Designing a minibinder for heat shock protein 15

The starting binder covers a short helix and the neighbouring loops of heat shock protein 15 from Cellvibrionales, a surface where nonpolar side chains lie among charged ones. The binder has 71 residues and three helices. None of these binders has been made or tested, so all structures and outcomes are predictions.

Target sequence: MDKVRIDKWLWAARFYKTRALAKVAVESGKIKLEGKKIKPSRQIEINDTLLIRMNFDDFIIEIKALAERRVSAARAKLLYEETPESLRQRGVERAKRQLAQSIARPTRRPNKKQRRLIHKFLES

Starting binder: SSEKREKLIPLFDELFALIDEAERNGPTEEGMDKMYDVYKKMLALMNERQQETLTDAVFVVMQRLEAEIPQ

Co-folded model of the target and the binder:
């Protein structure tokens, strides 16, 4: 097995519980392959880089193994690896959203939480 | 067109019926597959803006329903 459909792999790797939702997620632009929007039938292979948008977070992963059947949660973690930059970028983007929400709904004055969000946002 | 609109009405009815069934009786993998099939038929009758709107709505509903499916 050297290629698998992306919708099947997303389901097999437990990003979505059903193949149907995986297909709709791809069609709605939640998934990008090498930075490009793709169709659910697009075949992927080991070492491909995926951007996966879950709620408001973007996960950037490298495919490490292929699967055509849904595996256990423990084995699913072996199918991909989130990059260290992905972890860092998600933290920064979350802080940006929280800071923007804090600014759009002004409170009396900055508190310890707002100051922490500002610092995390500036680390990028 | 008028012809496409006439075909879309029963497809909306079918999609809502599948969603109602899932909400009453619990979602199943088969039920989700049926929703996807109806959704695809609807897309074939829509322009790009309508397709985007439908796709976003269907994702939200199916994501909510999927949370009730056992692992």
């Amino acid at each position: 097995m050297d290629k698998v459909r992306i919708d099947k792999w997303l389901w097999a790797a437990r990003f979505y519980k059903t193949r149907a939702l995986a297909k709709v997620a791809v069609e709605s632009g939640k998934i990008k392959l090498e930075g490009k929007k793709i169709k659910p039938s697009r075949q992927i292979e080991i070492n491909d880089t995926l951007l996966i948008r879950m709620n408001f977070d973007d996960f950037i992963i490298e495919i490490k193994a292929l699967a055509e059947r849904r595996v256990s949660a423990a084995r699913a973690k072996l199918l991909y690896e989130e990059t260290p930059e992905s972890l860092r970028q998600r933290g920064v983007e979350r802080a940006k959203r929280q800071l923007a929400q804090s600014i759009a709904r002004p409170t009396r004055r900055p508190n310890k939480k707002q100051r922490r969000l500002i610092h995390k946002f500036l680390e990028s | 067109s008028s012809e496409k609109r006439e075909k879309l009405i029963p497809l909306f009815d079918e999609l809502f019926a599948l969603i109602d069934e899932a909400e009453r009786n619990g979602p199943t993998e088969e039920g989700m597959d049926k929703m996807y099939d109806v959704y695809k038929k609807m897309l074939a009758l829509m322009n790009e803006r309508q397709q985007e709107t439908l796709t976003d709505a269907v994702f939200v509903v199916m994501q909510r329903l999927e949370a009730e499916i056992p692992q």

At the outset, binder Val58, Phe59 and Met62 in helix 3 gather around target Leu21 and Val24, helped by Tyr36 and Tyr39 from helix 2. Binder Glu66 hydrogen-bonds to the target loop at Lys17 and Thr18. Each substitution below is made in the binder, on the best design so far.

Should you expect leucine 43 to arginine, in helix 2, to boost binding?

Result: Yes, a boost is predicted, and Arg43 is carried forward. The leucine has no lasting contact, whereas arginine just reaches target Glu27. Their opposite charges probably account for the gain.

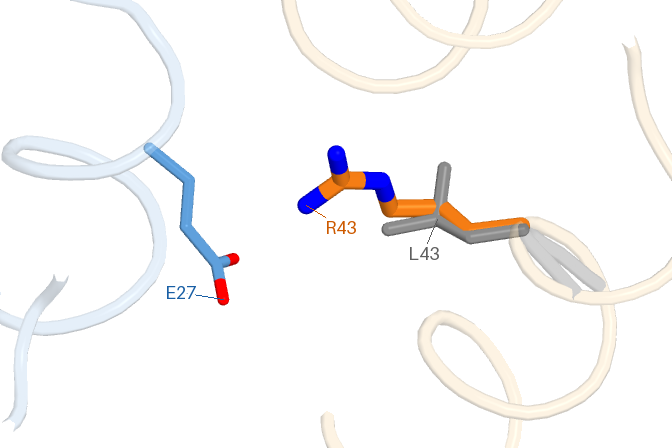
Leucine 43 to arginine, overlaid near target Glu27, with the old side chain gray, the new one orange and target residues blue. Throughout, dashed lines are the polar contacts of just the one model drawn; the description keeps to bonds found in a majority of the models.

How do leucine 8 to phenylalanine and phenylalanine 12 to leucine in helix 1, with tyrosine 39 to arginine in helix 2, alter the interaction?

Result: The predicted interaction is greatly diminished, and the binder can no longer be placed reliably. Beforehand, Leu8 grazes target Leu122, Phe12 rests against target Ile118 and Leu122, and Tyr39 covers target Val24 and hydrogen-bonds to Glu27. Losing either ring could matter, but the effects cannot be separated.

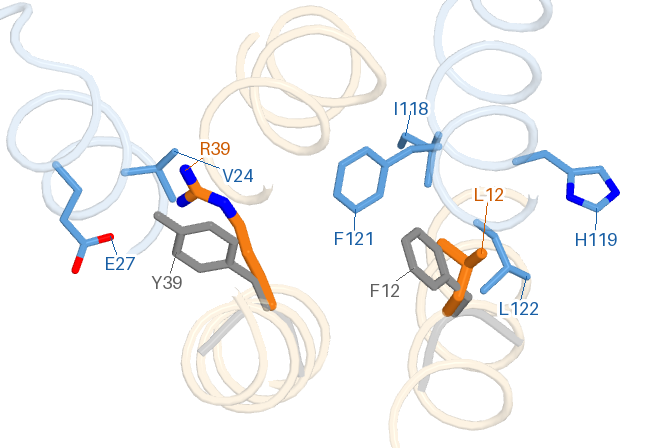
Phenylalanine 12 to leucine and tyrosine 39 to arginine, overlaid on the earlier pose near target Val24, Glu27, Ile118 and Leu122.

In your opinion, does tyrosine 36 to phenylalanine, in helix 2, push affinity up or down?

Result: Neither direction, by prediction, so Tyr36 stays. The ring still lies against target Lys23 and Val24, although both it and binder Tyr39 lose their hold on target Glu27. Those hydrogen bonds appear dispensable here.

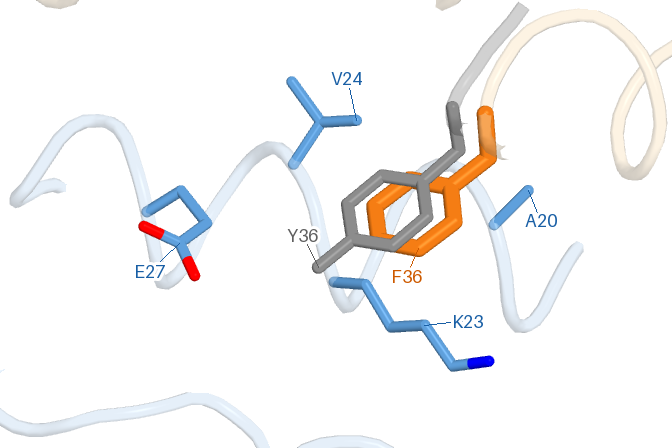
Tyrosine 36 to phenylalanine beside target Lys23, Val24 and Glu27.

What is the binding outcome of arginine 64 to serine, in helix 3?

Result: A large predicted reduction, with no dependable bound arrangement. Arg64 only brushes target Arg109, Pro110 and Asn111, so its contacts do not explain a loss this large.

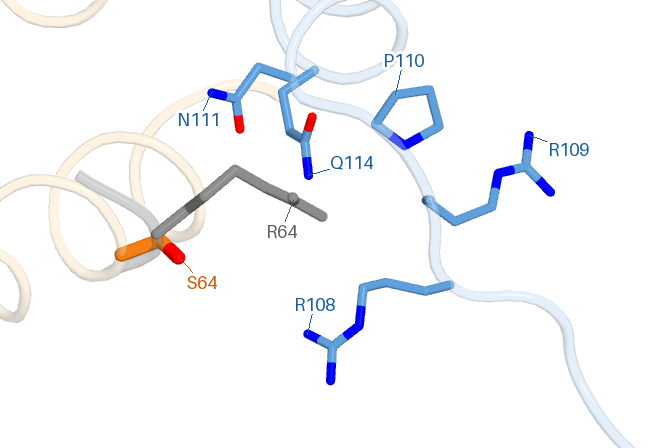
Arginine 64 to serine, overlaid on the earlier pose near target Arg109, Pro110 and Asn111.

Should you expect glutamate 66 to isoleucine, in helix 3, to boost binding?

Result: No, expect a steep decline. Glutamate hydrogen-bonds to the backbone of target Lys17 and Thr18 and to the Thr18 side chain. Isoleucine touches both residues, but its hydrocarbon side chain cannot make these bonds, a likely cause of the loss. The backbone bonds from binder Ala67 and Ile69 to target Lys17 also disappear.

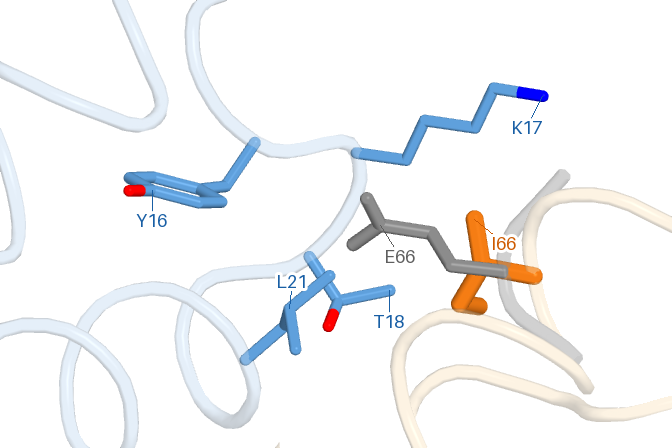
Glutamate 66 to isoleucine beside target Tyr16, Lys17, Thr18 and Leu21.

How does glutamate 66 to tyrosine alter the interaction?

Result: The modelled interaction is sharply diminished, leaving the binder's position uncertain. A bulky ring is presumably a poor stand-in for a carboxylate that accepts hydrogen bonds from the target loop.

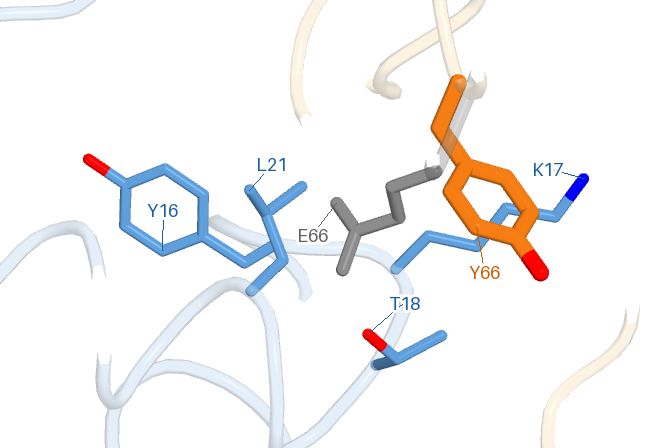
Glutamate 66 to tyrosine beside target Tyr16, Lys17, Thr18 and Leu21.

Would you say leucine 8 to glycine and glutamate 23 to aspartate in helix 1, with methionine 32 to glutamine in helix 2, push affinity up or down?

Result: Down, by prediction. Position 8 loses its light touch on target Leu122, and position 23 its hydrogen bond to target Asn111. Gln32 adds a hydrogen bond to target Thr18, but the binder shifts, parting its Phe12 from target Ile118 and its Tyr36 from target Glu27. Glycine may also loosen the helix, though no single substitution can be blamed.

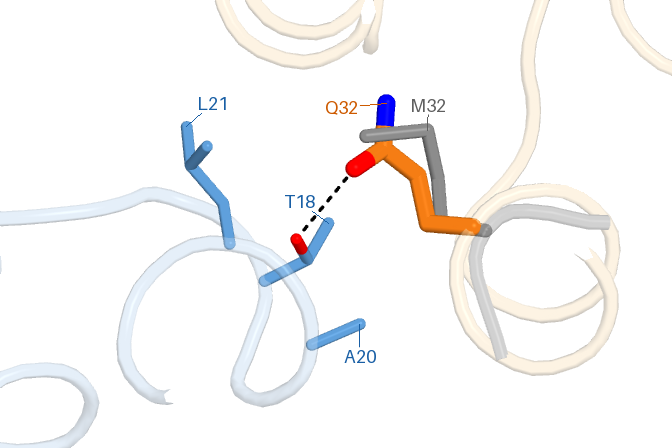
Methionine 32 to glutamine beside target Thr18, Ala20 and Leu21.

What is the binding outcome of phenylalanine 59 to leucine, in helix 3?

Result: A large reduction is predicted. Leucine still meets target Val24, Ala25 and Lys30 but no longer reaches Leu21. This largely nonpolar patch seems to need the breadth of the ring.

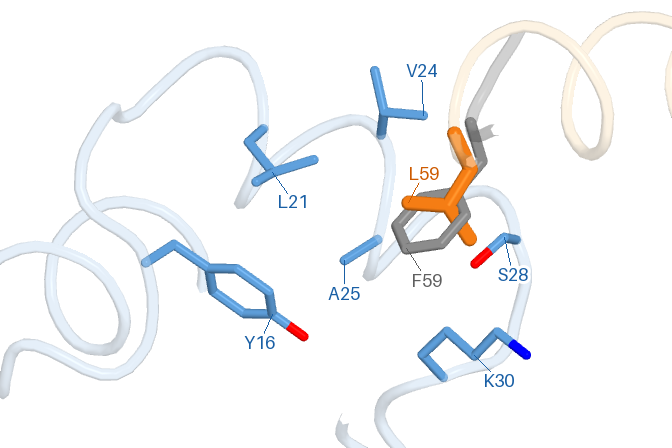
Phenylalanine 59 to leucine beside target Leu21, Val24, Ala25 and Lys30.

Should you expect glutamine 71 to glutamate, at the tip of the binder's tail, to boost binding?

Result: Yes, a boost is expected, and Glu71 is kept. A hydrogen bond to target Arg14 gives way to salt bridges with Arg14 and Arg70 and contact with Lys17, although binder Met32 leaves target Thr18. A negative charge appears to suit this basic corner.

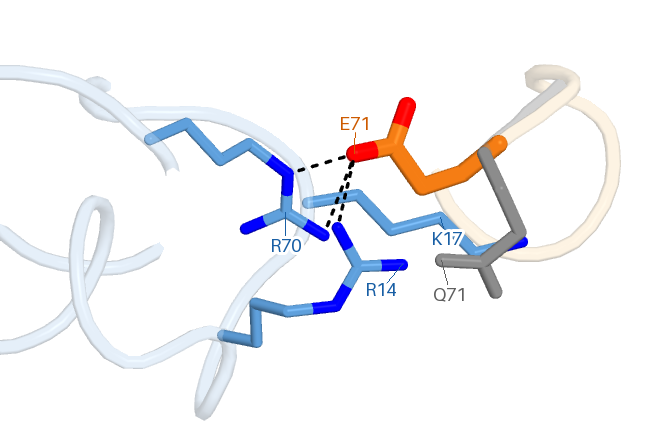
Glutamine 71 to glutamate beside target Arg14, Lys17 and Arg70.

How does arginine 64 to tyrosine alter the interaction?

Result: The predicted interaction is diminished. Arg64 has no persistent contact in the best design so far, while tyrosine leans on target Pro110 and binder Met32 regains target Thr18. The added contacts leave the decline unexplained.

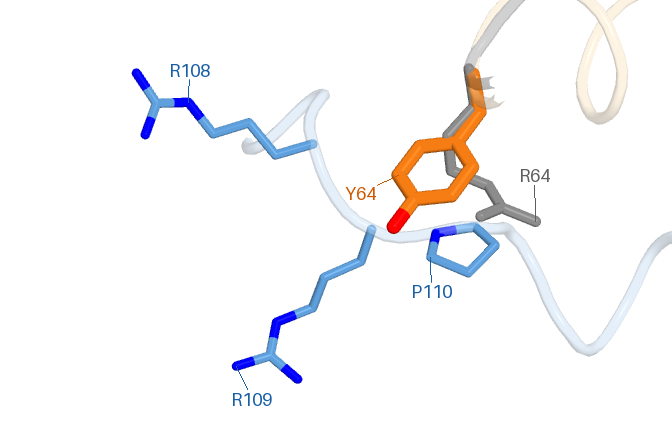
Arginine 64 to tyrosine, overlaid near target Arg108, Arg109 and Pro110.

Do you think glutamate 66 to methionine pushes affinity up or down?

Result: Predicted affinity goes down. Methionine lies along target Lys17, Thr18 and Leu21 and bonds to Lys17 through its own backbone. This flexible packing apparently cannot replace the carboxylate's hydrogen bonds.

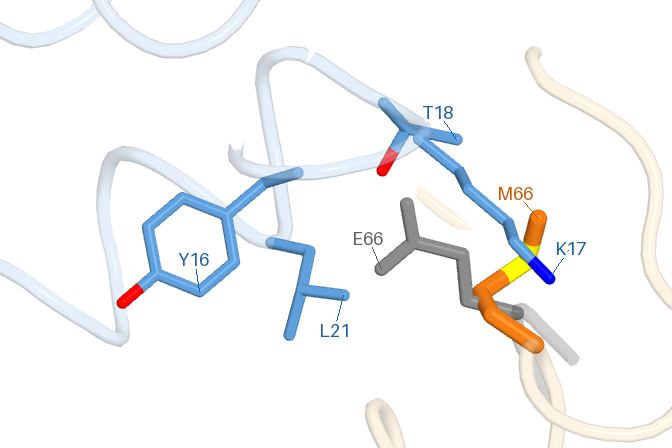
Glutamate 66 to methionine beside target Tyr16, Lys17, Thr18 and Leu21.

What is the binding outcome of glutamate 66 to lysine?

Result: A severe predicted reduction, with no trustworthy placement of the binder. Lysine's side chain cannot accept the loop's hydrogen bonds, and its positive charge may be repelled by target Lys17.

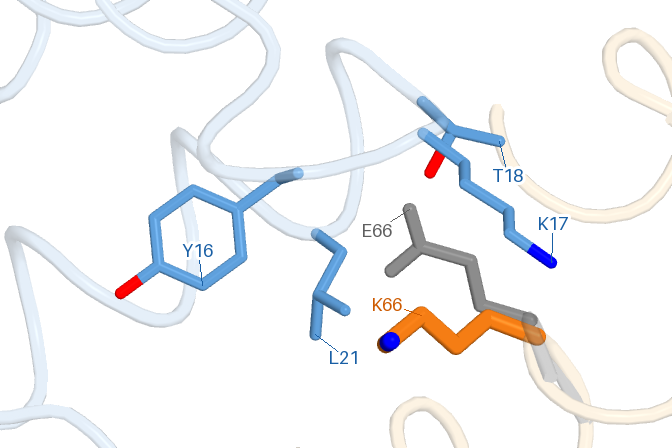
Glutamate 66 to lysine, overlaid on the earlier pose near target Lys17 and Thr18.

Should you expect lysine 40 to glutamine in helix 2, with valine 61 to isoleucine and alanine 67 to glutamate in helix 3, to boost binding?

Result: Yes, a boost is predicted, and all three are carried forward. Two previously unengaged positions now reach the target: Gln40 hydrogen-bonds to target Glu27, and the larger Ile61 meets target Asn111 and Gln114. Binder Phe12, Arg64 and Ile69 also gain contacts. In exchange, position 67 loses its backbone bond to target Lys17, and binder Glu71 its bridge to target Arg70. The credit belongs to the set.

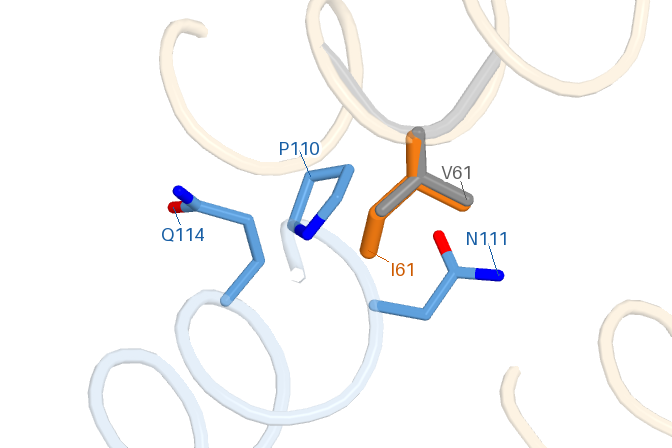
Valine 61 to isoleucine, overlaid near target Pro110, Asn111 and Gln114.

How does valine 60 to serine, in helix 3, alter the interaction?

Result: It leaves the predicted interaction essentially unaltered, and Val60 stays. Either side chain touches target Gln114, suggesting that this polar neighbour does not demand a nonpolar partner.

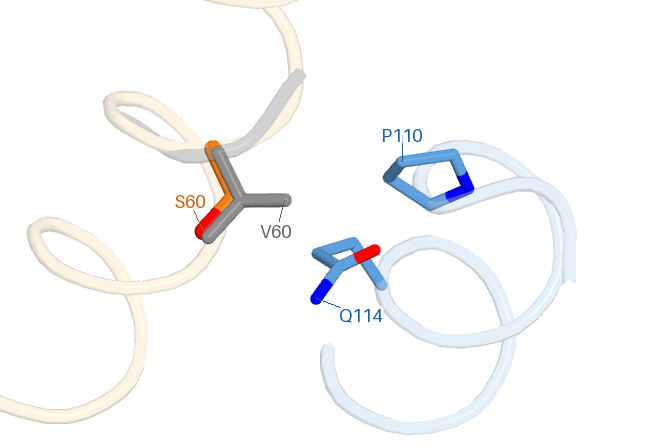
Valine 60 to serine beside target Pro110 and Gln114.

In your view, does alanine 57 to threonine, in helix 3, push affinity up or down?

Result: Neither direction, the prediction suggests, so Ala57 remains. Its contacts with target Gln114 and Ile118 vanish, as does that of binder Val60 with Gln114, so they probably contribute little.

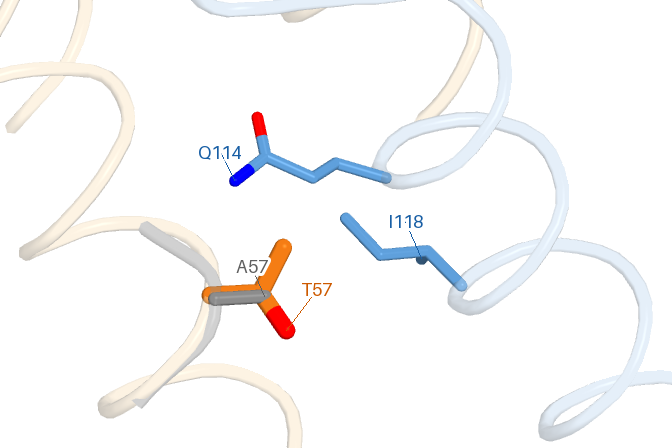
Alanine 57 to threonine beside target Gln114 and Ile118.

What is the binding outcome of methionine 62 to tyrosine, in helix 3?

Result: A large computed reduction. Methionine fits against target Ala20, Leu21 and Val24, whereas tyrosine retains only Val24. The rigid ring probably cannot follow the surface as the flexible chain does.

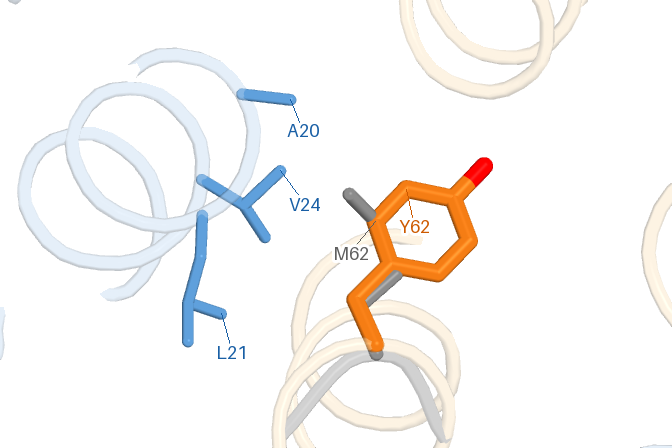
Methionine 62 to tyrosine beside target Ala20, Leu21 and Val24.

Should you expect arginine 64 to tyrosine, leucine 65 to phenylalanine and glutamate 66 to aspartate, all in helix 3, to boost binding?

Result: No, expect a steep decline. Asp66 keeps the loop hydrogen bonds but loses target Tyr16, position 64 moves from target Pro110 to Arg109, and position 65 has no regular target contact before or after. These modest changes do not explain the size of the loss.

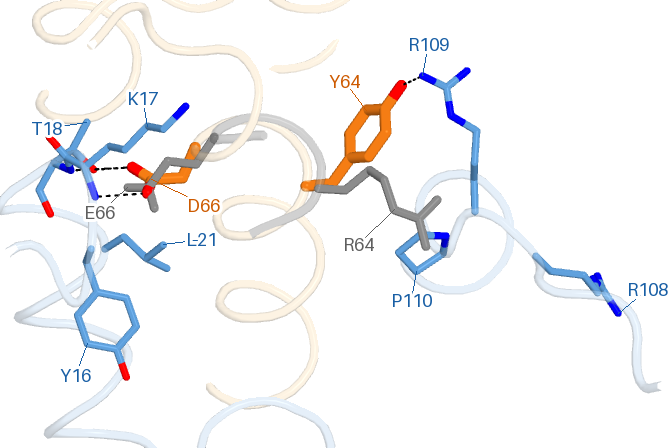
Glutamate 66 to aspartate and arginine 64 to tyrosine beside target Tyr16, Lys17, Thr18, Arg109 and Pro110.

How do glutamate 23 to leucine, tyrosine 39 to asparagine and glutamine 50 to glutamate, one in each helix, alter the interaction?

Result: The predicted interaction is greatly diminished, and no reliable complex emerges. The original residues respectively hydrogen-bond to target Asn111, engage Val24 and Glu27, and touch Phe121. Both designs that replace binder Tyr39 fare badly, which hints at its importance without isolating it.

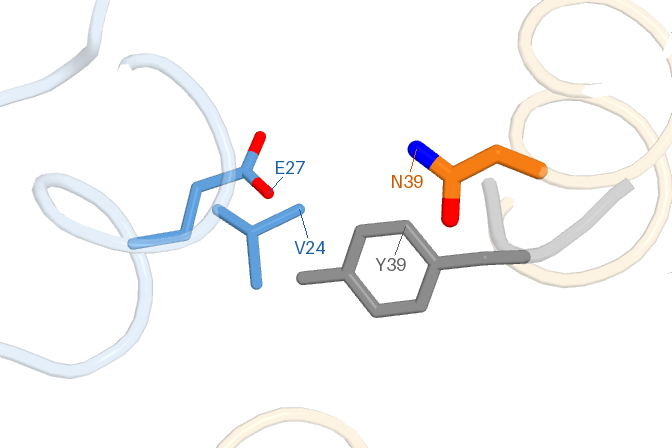
Tyrosine 39 to asparagine, overlaid on the earlier pose near target Val24 and Glu27.

Would you say threonine 53 to isoleucine, arginine 64 to tyrosine and glutamate 66 to aspartate, all in helix 3, push affinity up or down?

Result: Predicted affinity hardly moves, and the set is not kept. Position 53 still touches target Phe121, Tyr64 spreads across target Arg108, Arg109 and Pro110, and Asp66 preserves the loop hydrogen bonds. Since the earlier design with Tyr64 and Asp66 fares much worse, Phe65 may be harmful there, or Ile53 may compensate here.

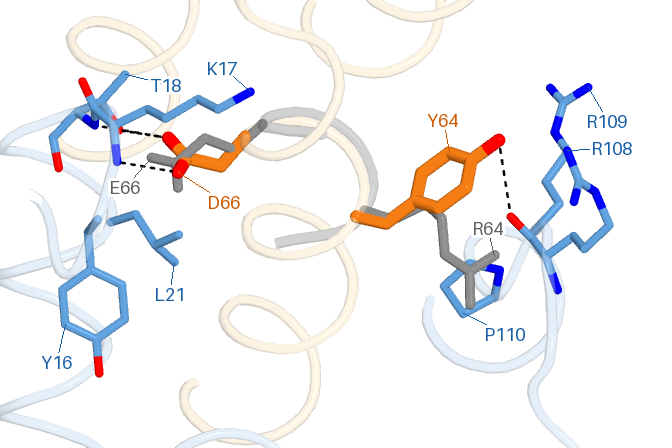
Glutamate 66 to aspartate and arginine 64 to tyrosine beside target Lys17, Thr18, Arg108, Arg109 and Pro110.

The best design overall carries Gln40, Arg43, Ile61, Glu67 and Glu71, and is predicted to bind far better than the starting binder.

Final binder: SSEKREKLIPLFDELFALIDEAERNGPTEEGMDKMYDVYQKMRALMNERQQETLTDAVFVIMQRLEEEIPE

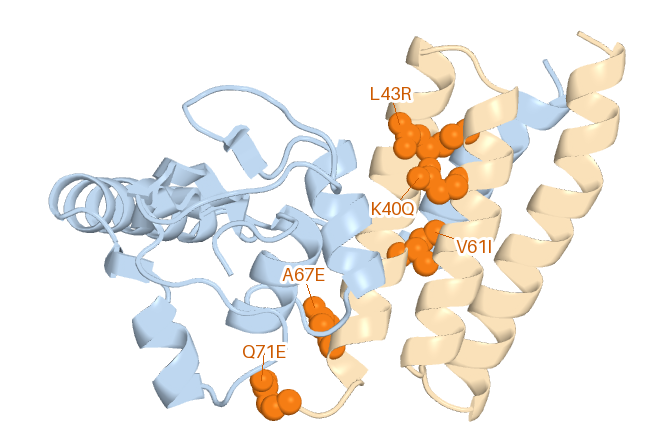
The final complex, with the target pale blue, the binder pale orange and side chains that differ from the start as orange spheres.

The predictions favor a nonpolar core over target Leu21 and Val24, with a broad ring at binder position 59 and a flexible methionine at 62, flanked by aromatic rings at 36 and probably 39. They also favor a carboxylate at binder position 66 for the target's Lys17 and Thr18 loop. Glutamate is the best supported choice, as aspartate is tolerated in only one of its two combinations.

Around this core, the favored partners are complementary: binder Arg43 forms a salt bridge with target Glu27, and binder Glu71 with target Arg14. Binder Gln40, Ile61 and Glu67 help as a group. Binder Phe12 and Phe16 cover a second target helix around Ile118, though their individual worth is untested. The predictions argue against nonpolar, aromatic or positive side chains at binder position 66, leucine at 59, tyrosine at 62, and serine or tyrosine as a lone substitution at 64.